# Mutations in a minibinder against a Roseobacter DUF3223 protein

The target was a DUF3223 domain-containing protein from Roseobacter sp.

Target sequence: MARKIPVTVGGIEYESKKDAIEHFKKMLNRYDIGDRVSAGDQAELHELVKRHPEAEARIGTGVESFSVRDGDFGTQCFSITRLDGTTQNFSFRACI

Starting minibinder sequence: SLTAAQIARVLVNAAEHGYDLDQALTKLEEFRERNPDLVSEEMVARFREVVESEEDDALKIFHELGEQFIREVVIPNGLANQ

Here is the predicted structure of the unmutated complex.
């Protein structure tokens, strides 16, 4: 029986890392490449990215918005648009 | 369909740049289905185990498996096609 490690993101508690991963994976997959995420999802992603081991570098000048962008050959990732107009992708798994 | 080198790019870059590991795994599974002699079931299972794990170092391990795919699949396949 696998040991569960609870995860809390922005006041929302997940029973395990697997549950948190599934939540953000489903969130990512609800969008098409190029979409800006909804306001509710942006709030969750903002809290999530603060957990990233390199959060300061990823956030940079500040978050303007989140979107879904392509990786390689149609794979997807979350991306930050910063206040200075630059963009930065990040792994949601790295935040969990 | 993707080449072995393109699959290696998918695997390594997903771990390194934050692209979705489940989507990367799907690409690898599709590649093995079309090229069963190039990629063993055991190799794909190792990637799948990492994708399903709760371990803190899952991204590091996935990256290391991607590098192993380069050494064991990409390079030999490129040499055999020369």
């Amino acid at each position: 029986m696998a040991r569960k490690i609870p995860v809390t993101v922005g006041g929302i508690e997940y029973e395990s890392k697997k549950d948190a991963i599934e939540h953000f994976k489903k969130m990512l997959n609800r969008y098409d490449i190029g979409d800006r995420v909804s306001a509710g999802d942006q709030a969750e992603l903002h809290e999530l990215v603060k957990r990233h081991p390199e959060a300061e570098a990823r956030i940079g000048t500040g978050v303007e918005s989140f979107s879904v962008r392509d990786g390689d050959f149609g794979t997807q990732c979350f991306s930050i648009t910063r206040l200075d107009g630059t963009t930065q992708n990040f792994s949601f798994r790295a935040c969990i | 369909s993707l080449t072995a080198a393109q699959i290696a790019r998918v695997l390594v870059n997903a771990a390194e740049h934050g692209y979705d590991l489940d989507q990367a795994l799907t690409k690898l599974e599709e590649f093995r289905e079309r090229n069963p002699d190039l990629v063993s079931e055991e190799m794909v299972a190792r990637f799948r185990e990492v994708v399903e794990s709760e371990e803190d170092d899952a991204l590091k391990i996935f990256h290391e498996l991607g590098e192993q795919f380069i050494r064991e699949v990409v390079i030999p396949n490129g040499l055999a096609n020369q």

All structures, and the effect of each mutation on binding, were inferred by computation rather than measured.

## Ala24→Lys + Glu54→Ile

With Ala24→Lys + Glu54→Ile, recognition of the target was predicted to deteriorate sharply. Binder Ala24, in helix 2, had grazed target Thr75, while the binder's loop residue Glu54 had rested against target Lys17 and Lys18. The mutant could not be placed reliably. Crowding at position 24 or loss of an acid beside two lysines may have been responsible.

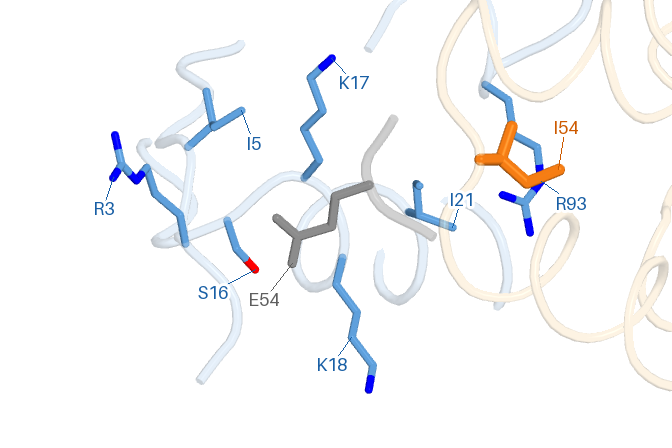
Glu54→Ile laid onto the earlier design's pose, with the old side chain gray, the new one orange, and target residues including Lys17, Lys18 and Ile21 blue. In every panel, a dashed line is a polar contact in that particular model; the discussion ignores those that don't recur across predictions.

## Asn13→Gln + Val51→Leu

Asn13→Gln + Val51→Leu greatly reduced predicted binding relative to the running best. Binder Asn13, in helix 1, had hydrogen-bonded to target Asp72, and the backbone of binder Val51, in helix 3, to target Arg93. No dependable complex emerged. Although both mutations were conservative, a longer amide can overshoot its partner, and altered branching can shift helix packing.

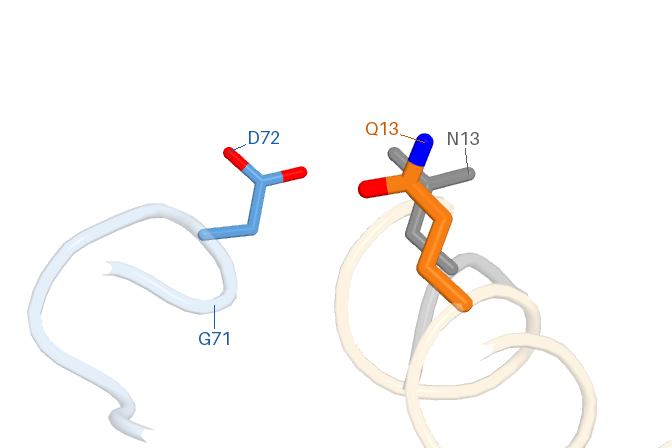
Asn13→Gln with target Gly71 and Asp72.

## Gly18→Thr + Glu54→Arg

The Gly18→Thr + Glu54→Arg mutant was expected to bind far less avidly than the running best. Binder Gly18, in a loop, had lightly touched target Gln76, Cys77, Phe90 and Ser91. The mutant's position was uncertain, but threonine may have been too bulky for that loop, or arginine may have been repelled by target Lys17 and Lys18.

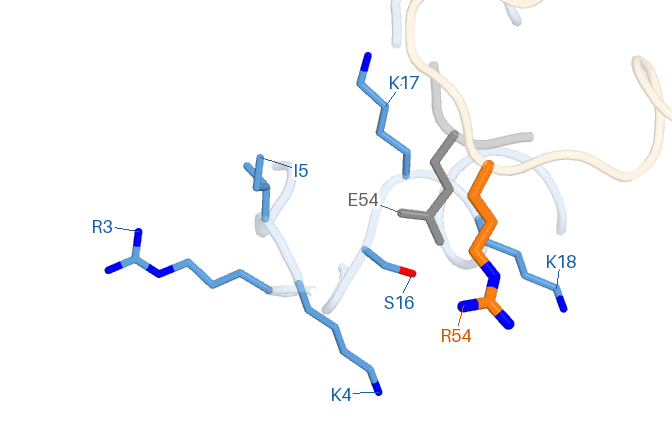
Glu54→Arg with target residues including Arg3, Lys17 and Lys18.

## Gln23→Phe + Ala24→Pro + Leu59→Gln

When Gln23→Phe + Ala24→Pro + Leu59→Gln was introduced, modelled recognition deteriorated severely. Binder Gln23 had hydrogen-bonded to target Asn29 and Gln76, and binder Leu59, in helix 4, had lain against target Arg93 and Ala94. No trustworthy arrangement remained. Each mutation was a plausible cause: phenylalanine lacks the amide's hydrogen-bonding groups, proline can distort helix 2, and glutamine makes a nonpolar contact polar.

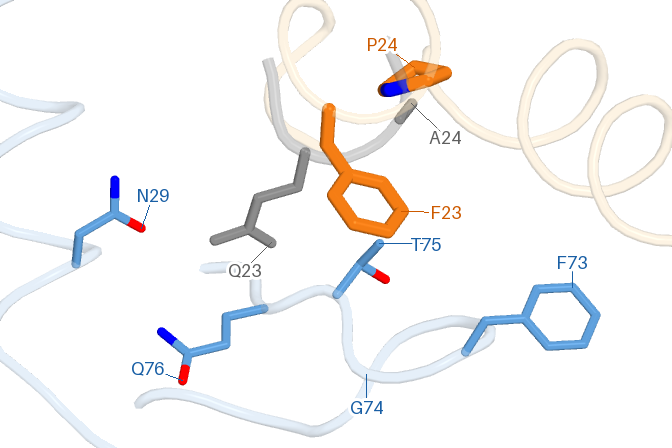
Gln23→Phe + Ala24→Pro with target residues including Asn29, Thr75 and Gln76.

## Leu2→Phe + Tyr19→Met

The computed effect of Leu2→Phe + Tyr19→Met was a large loss of binding. Binder Leu2 had contacted target Phe73, and the binder's loop residue Tyr19 had nestled against target Gly71, Asp72 and Cys77. The binding mode became uncertain. Flexible methionine may have been a poor substitute for the flat ring, although the larger residue at position 2 could also have contributed.

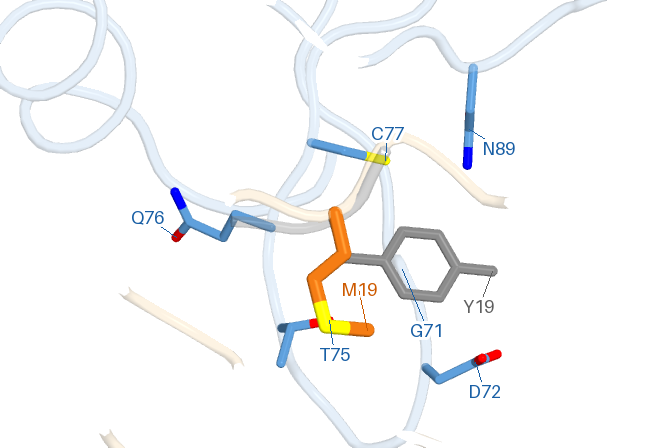
Tyr19→Met with target residues including Gly71, Asp72 and Cys77.

## Asp20→Glu

The Asp20→Glu mutant was predicted to bind far more avidly and became the running best. Like aspartate, glutamate in this binder loop touched target Leu28 and shared a backbone hydrogen bond with target Gln76, but it also reached target Lys25. The extra methylene probably let the acid sit more comfortably against this basic region.

Nearby, binder Tyr19 gained a hydrogen bond to target Asp72 and contact with target Thr75. Binder His17 lost its backbone hydrogen bond to target Asn89, and binder Gln23 its contact with target Thr75.

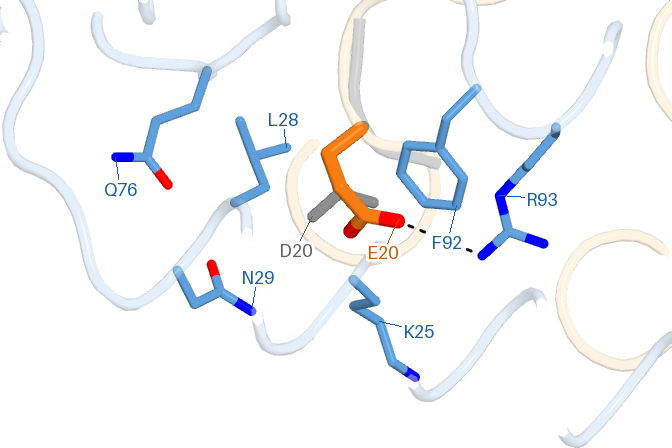
Asp20→Glu with target residues including Lys25, Leu28, Gln76 and Arg93.

## Tyr19→Phe + Leu21→Arg

With Tyr19→Phe + Leu21→Arg, recognition was expected to deteriorate markedly. Binder Tyr19 had hydrogen-bonded to target Asp72 and the backbone of target Gly71, while binder Leu21, in helix 2, had leaned on target Arg93. The mutant found no convincing placement. Removing the tyrosine hydroxyl or bringing two arginines together could each have accounted for this.

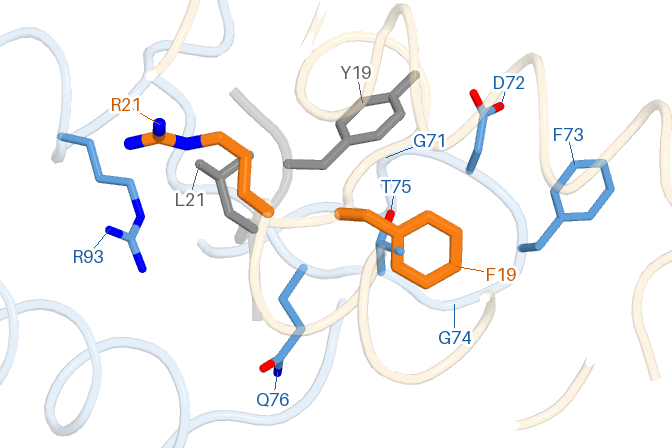
Tyr19→Phe + Leu21→Arg laid onto the earlier pose, with target residues including Gly71, Asp72 and Arg93.

## His17→Gln + Glu54→Tyr + Pro76→Ala

His17→Gln + Glu54→Tyr + Pro76→Ala improved predicted binding relative to the running best, and all three mutations were carried forward. Binder Tyr54 kept the contact with target Lys18, exchanged target Lys17 for Ile21, and hydrogen-bonded to target Glu22. A ring bearing a hydroxyl plausibly suited this partly nonpolar, partly charged helix surface.

Binder position 17 touched the target only lightly before and after, and binder position 76 made no persistent contact, although alanine may have steadied helix 4. The gain could not be assigned to any one mutation.

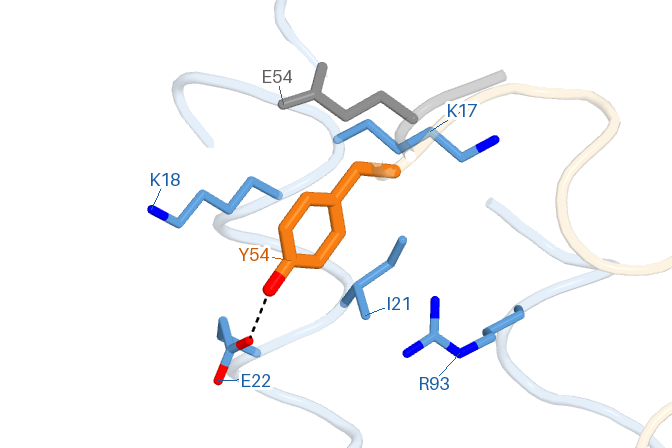
Glu54→Tyr with target residues including Lys18, Ile21 and Glu22.

## Tyr19→Ala + Leu21→Arg

The Tyr19→Ala + Leu21→Arg mutant was expected to bind much less avidly than the running best. Alanine removed the binder ring that had covered target Gly71, Asp72, Thr75 and Cys77, and arginine again replaced the leucine beside target Arg93. No reliable complex resulted. Because Leu21→Arg had also accompanied Tyr19→Phe, it could have underlain both losses.

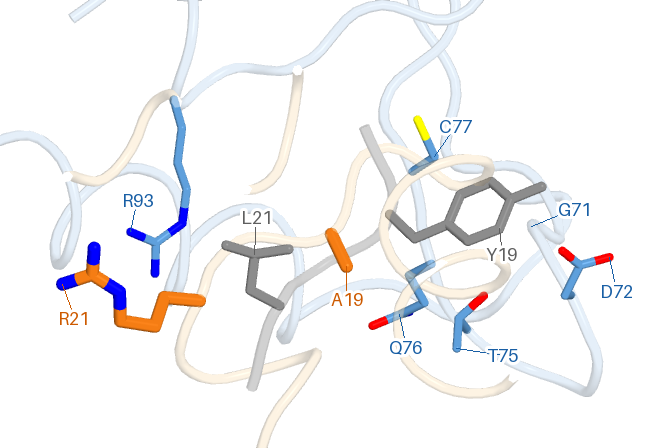
Tyr19→Ala + Leu21→Arg laid onto the earlier pose, with target residues including Asp72, Cys77 and Arg93.

## Arg9→Ser + Leu21→Glu

Once Arg9→Ser + Leu21→Glu was made, predicted recognition fell steeply. Binder Arg9, in helix 1, had formed a salt bridge with target Asp72 that serine could not supply. Glutamate at binder position 21 might in principle have paired with target Arg93, but the mutant had no well-defined placement. Loss of either the salt bridge or the leucine packing was a possible cause.

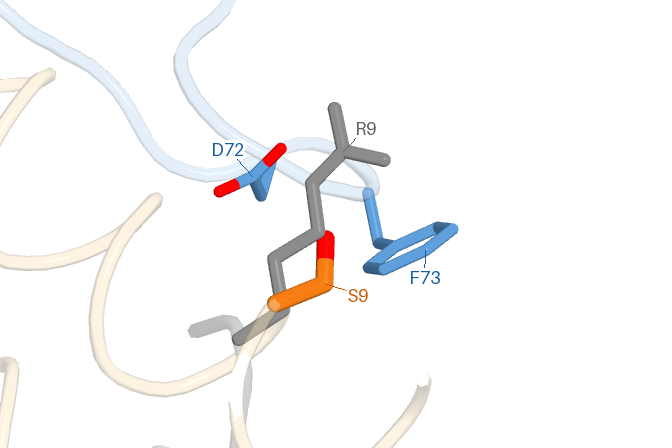
Arg9→Ser laid onto the earlier pose, with target Asp72 and Phe73.

## Gln68→Glu

Gln68→Glu drastically reduced modelled binding relative to the running best. Binder Gln68, in helix 4, had made no lasting contact with the target, yet exchanging its amide for an acid left the whole complex uncertain. The contacts did not explain this result.

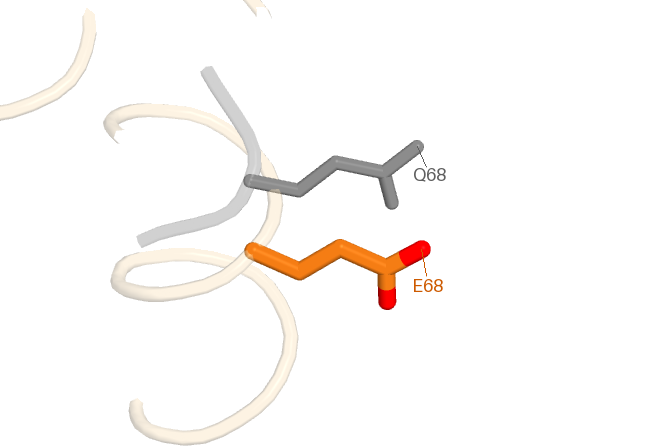
Gln68→Glu laid onto the earlier pose, with no target residue close enough to be drawn.

## Val51→Ile + Ile61→Gln

The Val51→Ile + Ile61→Gln mutant was predicted to bind more avidly and became the running best. Binder position 51 by now only brushed target Arg93, with either valine or isoleucine, and binder position 61, in helix 4, had no stable target contact in either form. The contacts offered no explanation, though packing within the binder may have changed.

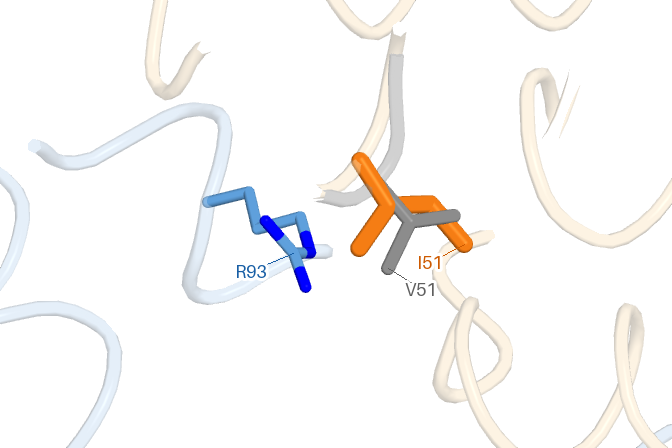
Val51→Ile with target Arg93.

## Glu55→Lys

With Glu55→Lys, recognition was predicted to deteriorate greatly. The binder's loop residue Glu55 had only skimmed target Lys17, but the mutant could not be positioned with confidence. Charges act beyond direct contact, so the reversal may have turned attraction toward target Lys17 and Lys18 into repulsion.

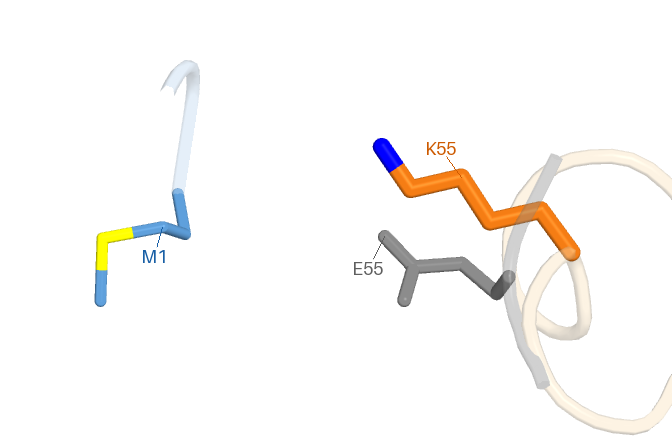
Glu55→Lys laid onto the earlier pose, with target Met1.

## Gln6→Ile + Gln23→Ile

The expected effect of Gln6→Ile + Gln23→Ile was a steep drop in binding. Binder Gln6, in helix 1, had rested on target Phe73, and binder Gln23 had hydrogen-bonded to target Asn29 and to both the side chain and backbone of target Gln76. The mutant's placement was unresolved. As with Gln23→Phe, losing these bonds was a likely cause, but neither mutation was tested alone.

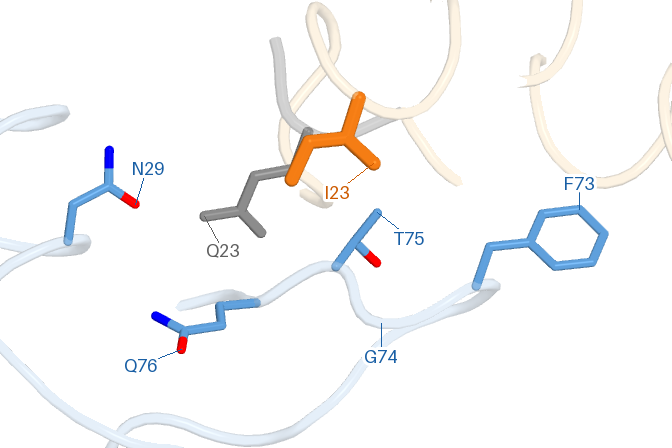
Gln23→Ile with target residues including Asn29, Thr75 and Gln76.

## Leu2→Asp

The Leu2→Asp mutant was expected to bind less avidly than the running best. Leucine, near the binder's N terminus, had packed against target Phe73, whereas aspartate scarcely reached it. A short, charged side chain was presumably a poor partner for the aromatic ring. New contacts from binder Gln23 to target Thr75 and from binder Lys27 to target Phe73 did not compensate.

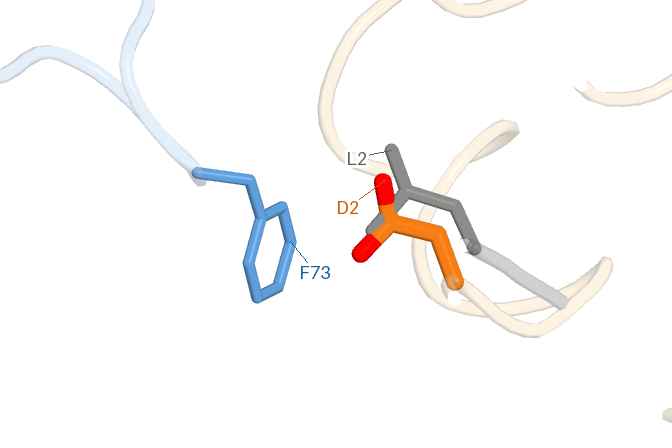
Leu2→Asp with target Phe73.

## Ala24→Glu

When Ala24→Glu was introduced, computed recognition deteriorated sharply. Alanine had lightly touched target Thr75, while glutamate made no consistent target contact. Binder Asn13 and Tyr19 lost their hydrogen bonds to target Asp72, and binder Arg9 shifted its packing from target Asp72 to Phe73. The larger, charged residue appeared to disturb how the binder sat, consistent with the losses in mutants carrying lysine or proline here.

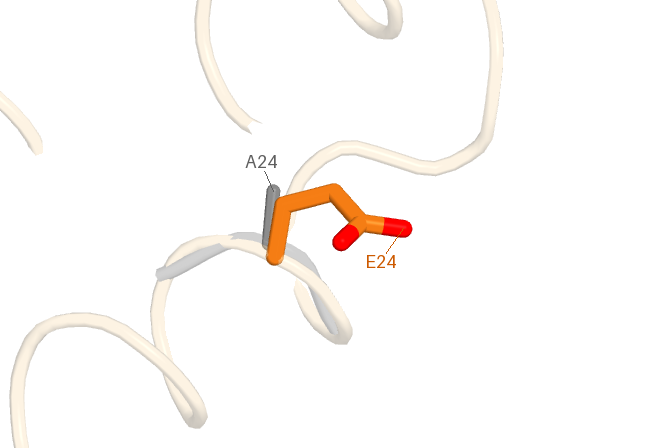
Ala24→Glu with the old binder laid onto the new pose and no target residue close enough to be drawn.

## Lys27→Glu + Asp56→Gly

Lys27→Glu + Asp56→Gly strongly reduced predicted binding relative to the running best. Binder Lys27, in helix 2, had hydrogen-bonded to the backbone of target Phe73, and the binder's loop residue Asp56 had formed a salt bridge with target Lys17. No credible complex was obtained. Neither replacement could reproduce the original interaction, so either may have been responsible.

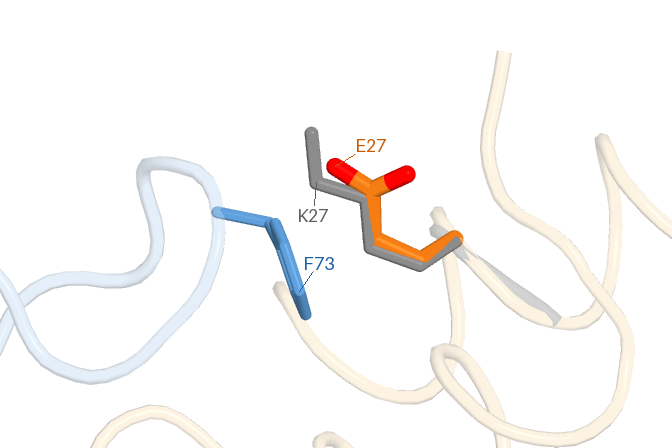
Lys27→Glu laid onto the earlier pose, with target Phe73.

## The final design and what the predictions favored

The overall best design carried His17→Gln + Asp20→Glu + Val51→Ile + Glu54→Tyr + Ile61→Gln + Pro76→Ala and was predicted to bind far better than the starting design. Its interface was modelled with confidence and included a salt bridge from binder Glu20 to target Arg93.

Final sequence: SLTAAQIARVLVNAAEQGYELDQALTKLEEFRERNPDLVSEEMVARFREVIESYEDDALKQFHELGEQFIREVVIANGLANQ

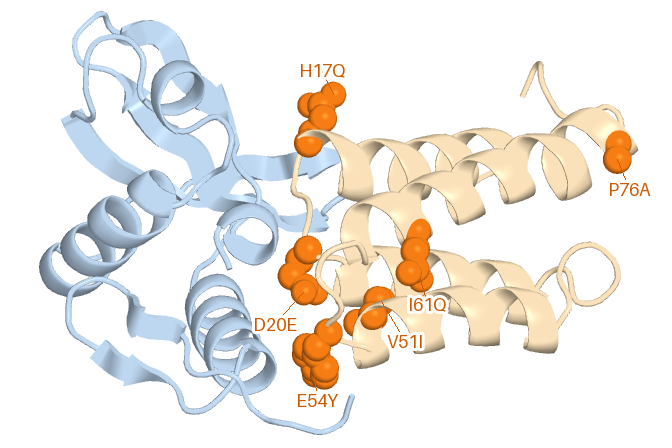
The final complex, with the target pale blue, the binder pale orange, and side chains differing from the start as orange spheres.

The predictions favored a binder that met target Lys25 and Arg93 with acids at positions 20 and 22. Glutamate at 20 was the only gain traced to a single mutation. Target Asp72 was held by a cation and hydrogen-bond donors (binder Arg9, Asn13 and Tyr19), and target Asn29 and Gln76 by the amide of binder Gln23. Target Phe73 was covered by binder Leu2, Gln6 and Val10, with binder Lys27 bonding to its backbone, while binder Leu21 and Leu59 supplied nonpolar packing against target Arg93. Binder Tyr54 and Asp56 engaged the target helix from Lys17 to Glu22. Many of these preferences rested on combined mutations and remained tentative.

Single mutations argued against an acid at binder position 2, 24 or 68 and against lysine at 55. Combined mutations also disfavored replacing binder Tyr19, placing a charge at 21 or making 23 nonpolar.